Biochemist: How does a helix grip a surface where acidic side chains sit among aromatic and aliphatic ones? That is the problem posed by this site on a metazoan CXXC motif containing zinc binding protein.

The target sequence is: MSNSQKIALQIKANLENVTELTPDGEDFRWYLKFRCTNCGEESDKWIYLSQDITVPMKGSRGQANLVTKCKMCSRDSSLVLFSDILPDTISKYTIEDSNKFKSIVTFDCRGISIIDFSPRNGFKCCGIETNTKFEDVNLEEKEWVDYDERQNQPVGIYDVQYQFVTVK

The starting 74-residue minibinder is: NMSDAESDALAERLIVESREALERGDLADRMEALRKADEFLAAVPGNKGVNQAAVKELGELASKLRNRVNKALQ

Computed backbone of the complex, before any changes:
């Protein structure tokens, strides 16, 4: 039986005048790279998954957001996004979190581990005191800037970093 | 006292200076560009009398300048 491992993705960023940075919706795309836990083969391409796309797991009655087979050793592997199952999974990154790592999503990985993450478009956030909405925020360049017209001030997200931690 | 036309011209000049400071400036250049941008933005309220697209662009450049300056001073 393959070992299951819960891996939290943590983000750290410097927030200027915004809060509640969040992956927006069930169709948000998580771009990841993986390593096979059986043979160590690493994916060389970005593979994405989203909460709203599920497939049956082979050899199980459960569902997964990604099912794959290692091209080297042929081991079947799956990944399940646990944001709905783990209530302590933090999905919002707030101004109080600025410049600290905070978990935003947790994955249940079977047969693979996660080795890289690429933030892309599809985040949202809002102005700290105005609730001005900023949608389709793109963090691919690890930086984003806009302007809050209600407060007549700029808003920004800078120095985006990420890491993975094992959750028990 | 500056007219709306004079304020728009100043905003355009500060936008050019801020871009140049971001792209090719040293810390002193960036600090000076940031000081000027912040002073302009503080003195010109967000109203219809000033080109709001220019205010937005200068504001975004000021945010980038502030981020670079703060990192350099850490």

Structural biologist: All the structures and binding effects here are computed, not measured. The binder lays helix 3 against the target's strands and nearby loops. Its Lys56, Arg66, Arg68 and Lys71 form salt bridges with target Asp146, Glu16, Glu143 and Asp159, respectively.

Biochemist: Each round alters the working design, the best binder so far. What does the swap Glu60Met do in helix 3?

Structural biologist: The predicted effect is positive. Glu60 lies against target Val145 and Asp146, putting two negative charges close together. Methionine keeps both neighbors and reaches target Tyr147, probably trading repulsion for nonpolar contact. Binder Lys56 switches its salt bridge to target Glu149, while binder Val55 and Arg66 lose contacts. Met60 is kept.

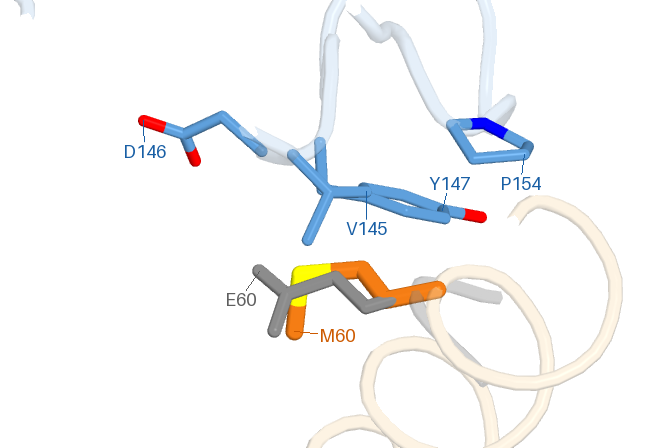
Glu60Met, with the old side chain gray, the new one orange, and target Val145, Asp146, Tyr147 and Pro154 blue. Here and below, any dashes link polar atoms that lie close in one sampled model; the description keeps to bonds found in a majority of the models.

Biochemist: What about Lys56Asn + Met60Trp?

Structural biologist: The calculation strongly disfavors the pair and finds no reliable placement for the binder. Asparagine lacks the charge that pairs Lys56 with target Glu149, and tryptophan may be too bulky for methionine's place, but either swap could be responsible.

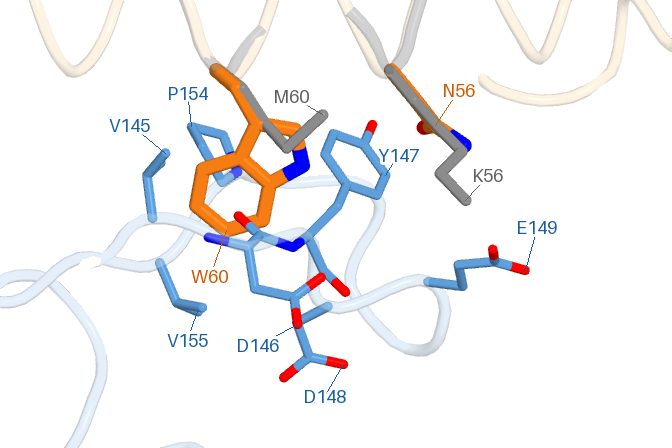
Lys56Asn + Met60Trp laid onto the earlier pose, near target Val145, Asp146, Tyr147 and Glu149.

Biochemist: And Lys56Ile + Arg68His?

Structural biologist: The predicted effect is negative. Isoleucine still touches target Tyr147 and Glu149 but cannot form a salt bridge, and histidine loses Arg68's bridge to target Glu143. A hydrogen bond from binder Asn67 to target Asp159 also goes. Lost charge pairing is a plausible cause, though the swaps cannot be separated.

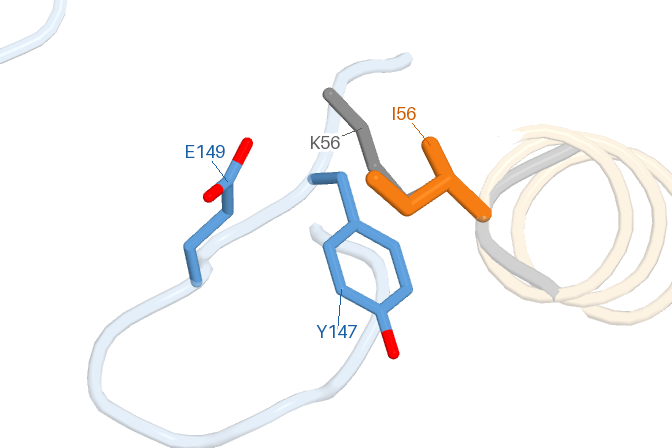
Lys56Ile beside target Tyr147 and Glu149.

Biochemist: How does Lys71Tyr fare, near the end of helix 3?

Structural biologist: It comes out about neutral. Lysine's salt bridge to target Asp159 gives way to a glancing tyrosine contact, suggesting that this bridge contributes little. The working design keeps Lys71.

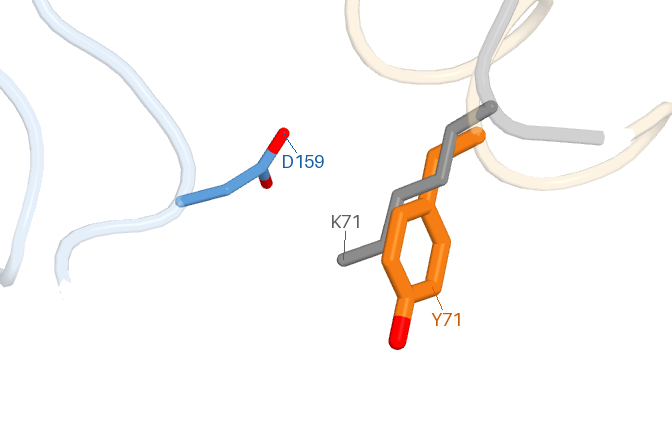
Lys71Tyr beside target Asp159.

Biochemist: What happens with Ser63Leu, in the middle of the interface?

Structural biologist: It is strongly disfavored by the calculation. Serine rests on target Pro154 and hydrogen bonds to target Glu16 and Tyr158. Leucine touches these and target Val155, but the hydrogen bonds vanish, along with those from binder Lys64 and Asn67. Its bulk may hold the helix away from the strands.

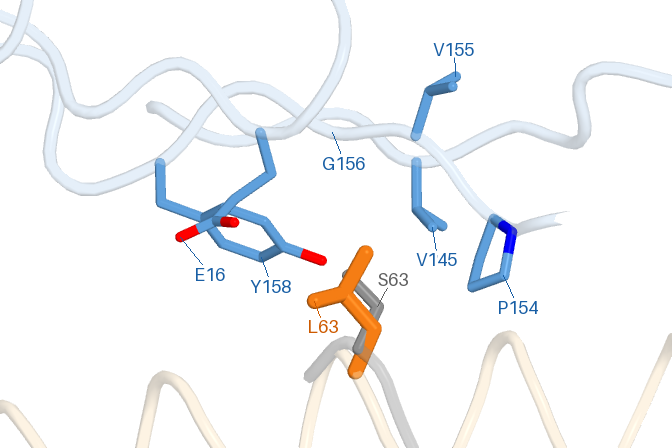
Ser63Leu among target Glu16, Pro154, Val155 and Tyr158.

Biochemist: What does Arg68Trp do?

Structural biologist: Its predicted effect is negative. The salt bridge to target Glu143 disappears, and the indole finds no lasting partner. Binder Asn67 also moves its hydrogen bond from target Asp159 to Asn14. Position 68 seems to benefit from charge more than from surface area.

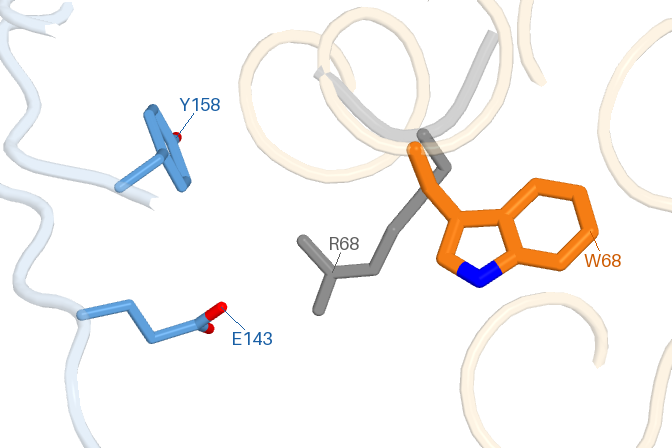
Arg68Trp near target Glu143 and Tyr158.

Biochemist: How about Val16Ala + Asn67Tyr?

Structural biologist: This round is favored by the calculation. Asn67 touches target Tyr158 and hydrogen bonds to Asp159. Tyrosine spreads across both and target Asn14, hydrogen bonding to the latter. Binder position 16, in helix 1, makes no stable target contact either way, so the broad ring is the likelier cause. Both swaps join the working design.

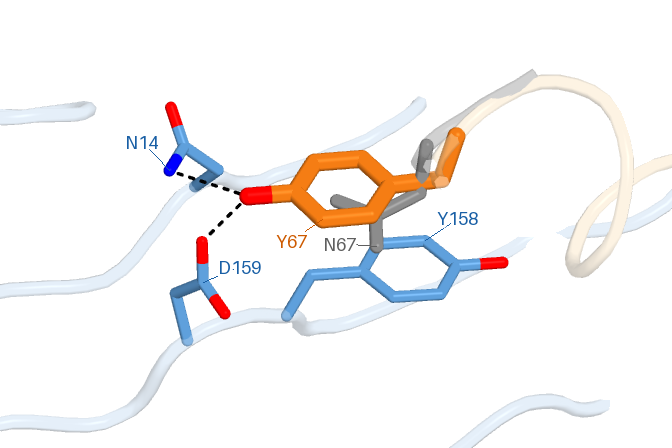
Asn67Tyr with target Asn14, Tyr158 and Asp159.

Biochemist: Then what of Ala16Val + Tyr67Phe?

Structural biologist: The prediction is essentially unchanged. Phenylalanine covers the same target residues without the hydrogen bond to Asn14, while binder Lys64 regains a backbone hydrogen bond to target Tyr158. With valine restored too, this suggests that the ring matters more than its hydroxyl or position 16. Ala16 and Tyr67 stay.

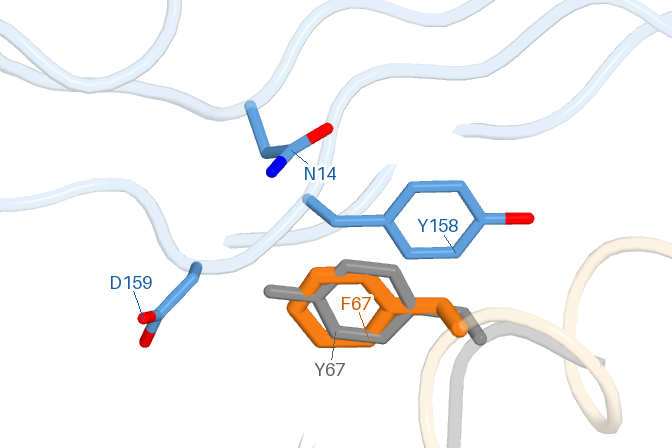
Tyr67Phe with target Asn14, Tyr158 and Asp159.

Biochemist: What comes of Lys56Ile + Ser63Arg?

Structural biologist: A large negative predicted effect, with no dependable pose to inspect. Isoleucine cannot keep lysine's bridge to target Glu149. Arginine might seem suited to target Glu16, but like leucine it may overfill serine's space.

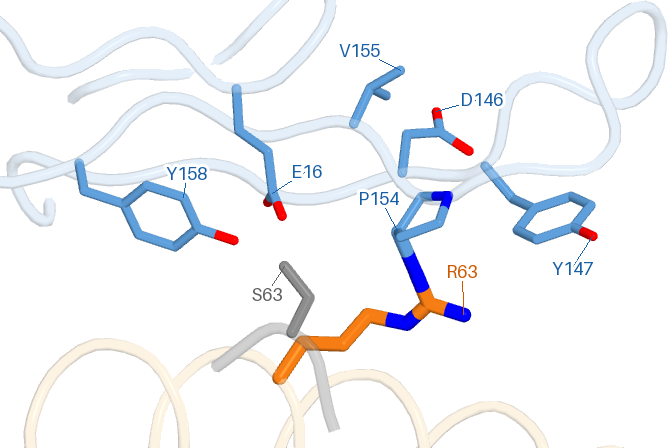
Ser63Arg near target Glu16, Pro154, Val155 and Tyr158.

Biochemist: And Lys56Leu + Lys71Leu?

Structural biologist: The calculation strongly disfavors them. Salt bridges to target Glu149 and Asp159 go at opposite ends of the interface. Leu56 retains target Tyr147, Leu71 only grazes Asp159, and binder Ser63 loses contacts with target Pro154 and Tyr158. Since position 71 tolerates tyrosine, I suspect position 56 or the combined loss of charge.

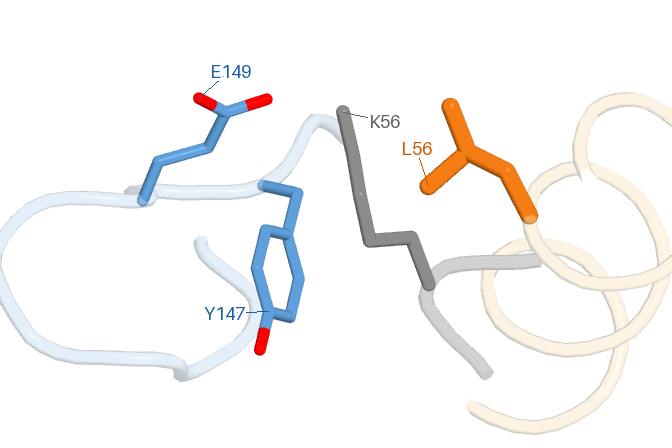
Lys56Leu beside target Tyr147 and Glu149.

Biochemist: What does Tyr67Thr give?

Structural biologist: The predicted effect is strongly negative, and the binder cannot be placed with confidence. Threonine retains a hydroxyl but is probably too short to span target Asn14, Tyr158 and Asp159 as the ring does.

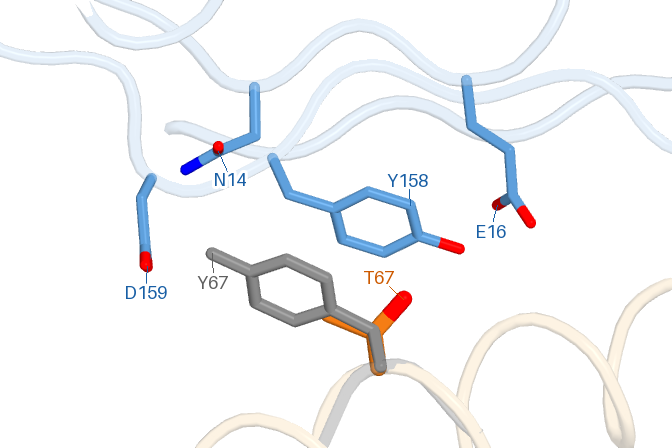
Tyr67Thr laid onto the earlier pose, near target Asn14, Glu16, Tyr158 and Asp159.

Biochemist: What if Met60Glu restores the starting residue?

Structural biologist: That is disfavored by the calculation. Position 60 loses target Tyr147 and again brings negative charge beside Asp146. Binder Lys56 returns from target Glu149 to Asp146, so its choice of partner appears to depend on residue 60. Methionine stays.

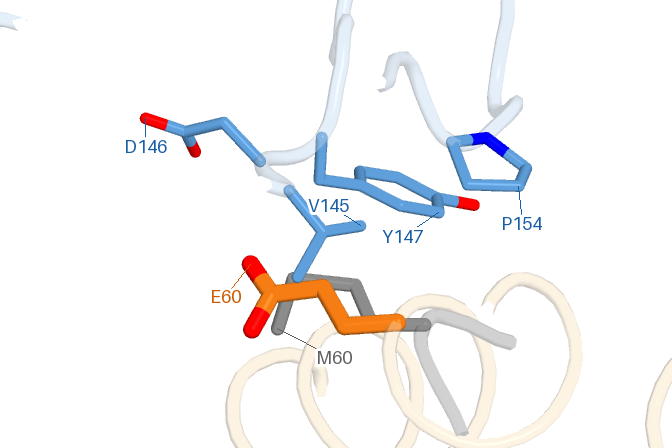
Met60Glu among target Val145, Asp146, Tyr147 and Pro154.

Biochemist: How does Tyr67Arg + Arg68Tyr turn out?

Structural biologist: It is heavily disfavored, and no trustworthy pose emerges. The helix keeps the same side chains in exchanged positions, but neighbors point about a hundred degrees apart. Presumably the ring no longer faces target Tyr158 properly, nor the charge target Glu143.

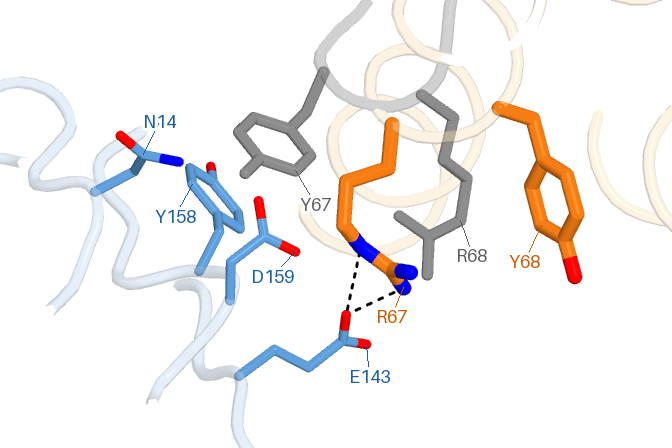
Tyr67Arg + Arg68Tyr near target Asn14, Glu143, Tyr158 and Asp159.

Biochemist: What about Ser63Ala + Lys64Arg?

Structural biologist: Here the predicted effect is positive. Alanine keeps target Pro154 while giving up serine's hydrogen bonds, which suggests that leucine's trouble is mainly size. Arginine lies against target Val145 as lysine does, and its guanidinium adds a salt bridge to target Glu143. Neither swap can take sole credit, and both are carried forward.

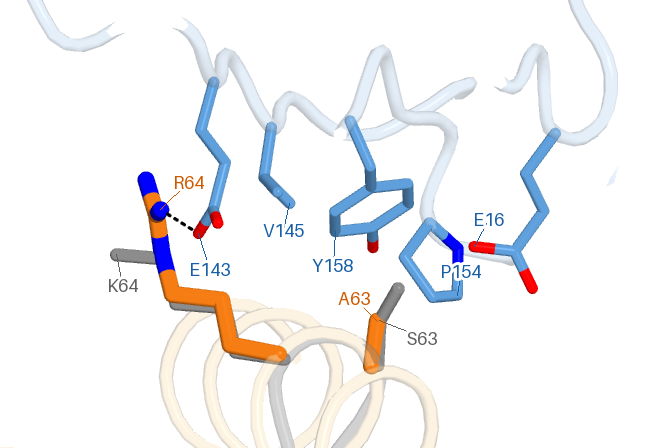
Ser63Ala + Lys64Arg with target Glu16, Glu143, Val145, Pro154 and Tyr158.

Biochemist: And Arg64Thr on that working design?

Structural biologist: The calculation strongly disfavors it. Threonine only brushes target Glu143, Val145 and Tyr158. It apparently lacks both things arginine offers: a long stem to cover the valine and a charged tip to meet the glutamate.

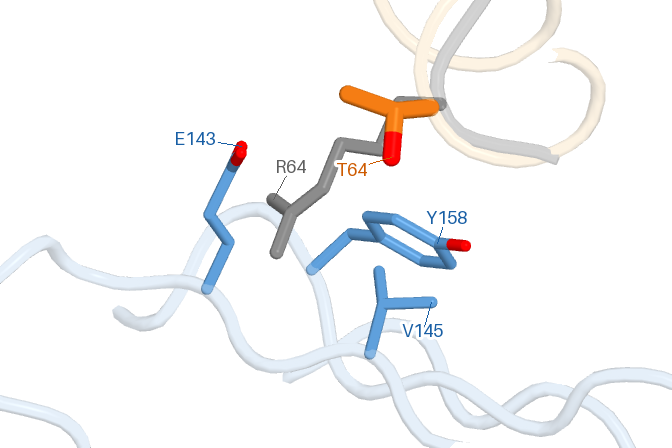
Arg64Thr near target Glu143, Val145 and Tyr158.

Biochemist: What happens with Tyr67Ile?

Structural biologist: The predicted effect is large and negative. The binder shifts, with isoleucine touching target Glu143 and Tyr158 and leaving Asn14 and Asp159. Hydrophobicity alone seems insufficient, since a branched chain cannot reproduce a ring's flat face.

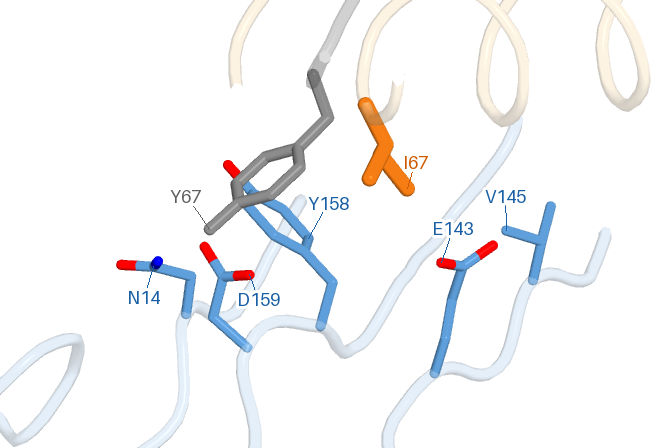
Tyr67Ile among target Asn14, Glu143, Tyr158 and Asp159.

Biochemist: How does Ala63Gly + Arg64Leu fare?

Structural biologist: The pair is strongly disfavored by the calculation. Glycine removes the methyl resting on target Pro154 and may loosen the helix. Leucine keeps target Val145 but loses the bridge to Glu143. Both swaps could contribute.

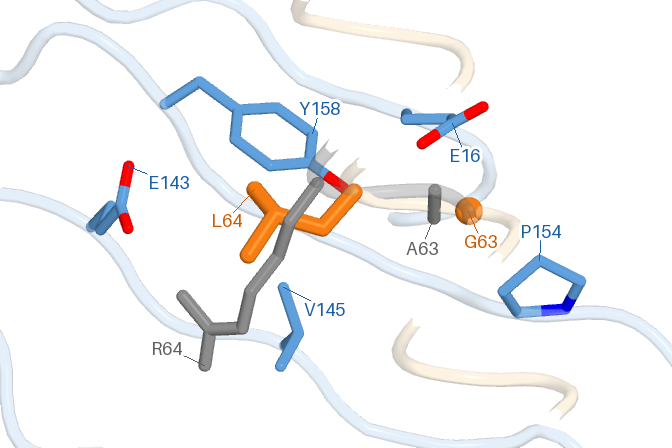
Ala63Gly + Arg64Leu near target Glu143, Val145, Pro154 and Tyr158.

Biochemist: And Lys56Arg?

Structural biologist: The predicted effect is about neutral. Arginine reproduces lysine's contact with target Tyr147 and its salt bridge to Glu149, so either long cation seems to serve. Lys56 stays.

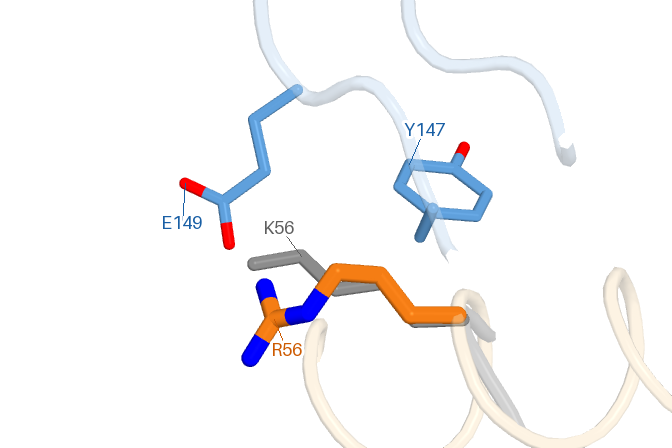
Lys56Arg beside target Tyr147 and Glu149.

Biochemist: Which design comes out best overall?

Structural biologist: The one carrying Val16Ala + Glu60Met + Ser63Ala + Lys64Arg + Asn67Tyr. The calculation strongly favors it over the start and models its interface with confidence.

Its sequence is: NMSDAESDALAERLIAESREALERGDLADRMEALRKADEFLAAVPGNKGVNQAAVKELGMLAARLRYRVNKALQ

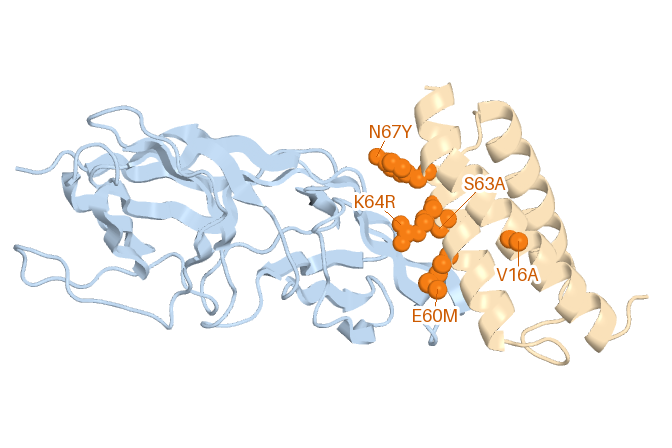
The final complex, with the target pale blue, the binder pale orange, and side chains that differ from the start as orange spheres.

Biochemist: So what does this target want from a binder?

Structural biologist: The predictions favor a helix that combines closely fitting uncharged side chains with long positive ones. That means a flexible nonpolar methionine at 60 against target Val145 and Tyr147, a small alanine or serine at 63 against target Pro154, and tyrosine or phenylalanine at 67 across target Asn14, Tyr158 and Asp159. For charge, they favor lysine or arginine at 56 for target Glu149, and arginines at 64 and 68 for target Glu143. Position 71 looks more forgiving.

They argue against an acid at 60, bulk at 63, a short side chain at 64, and losing the ring at 67 or the charge at 68. Uncharged residues at 56, tryptophan at 60 and glycine at 63 also look risky, though that evidence comes only from paired swaps.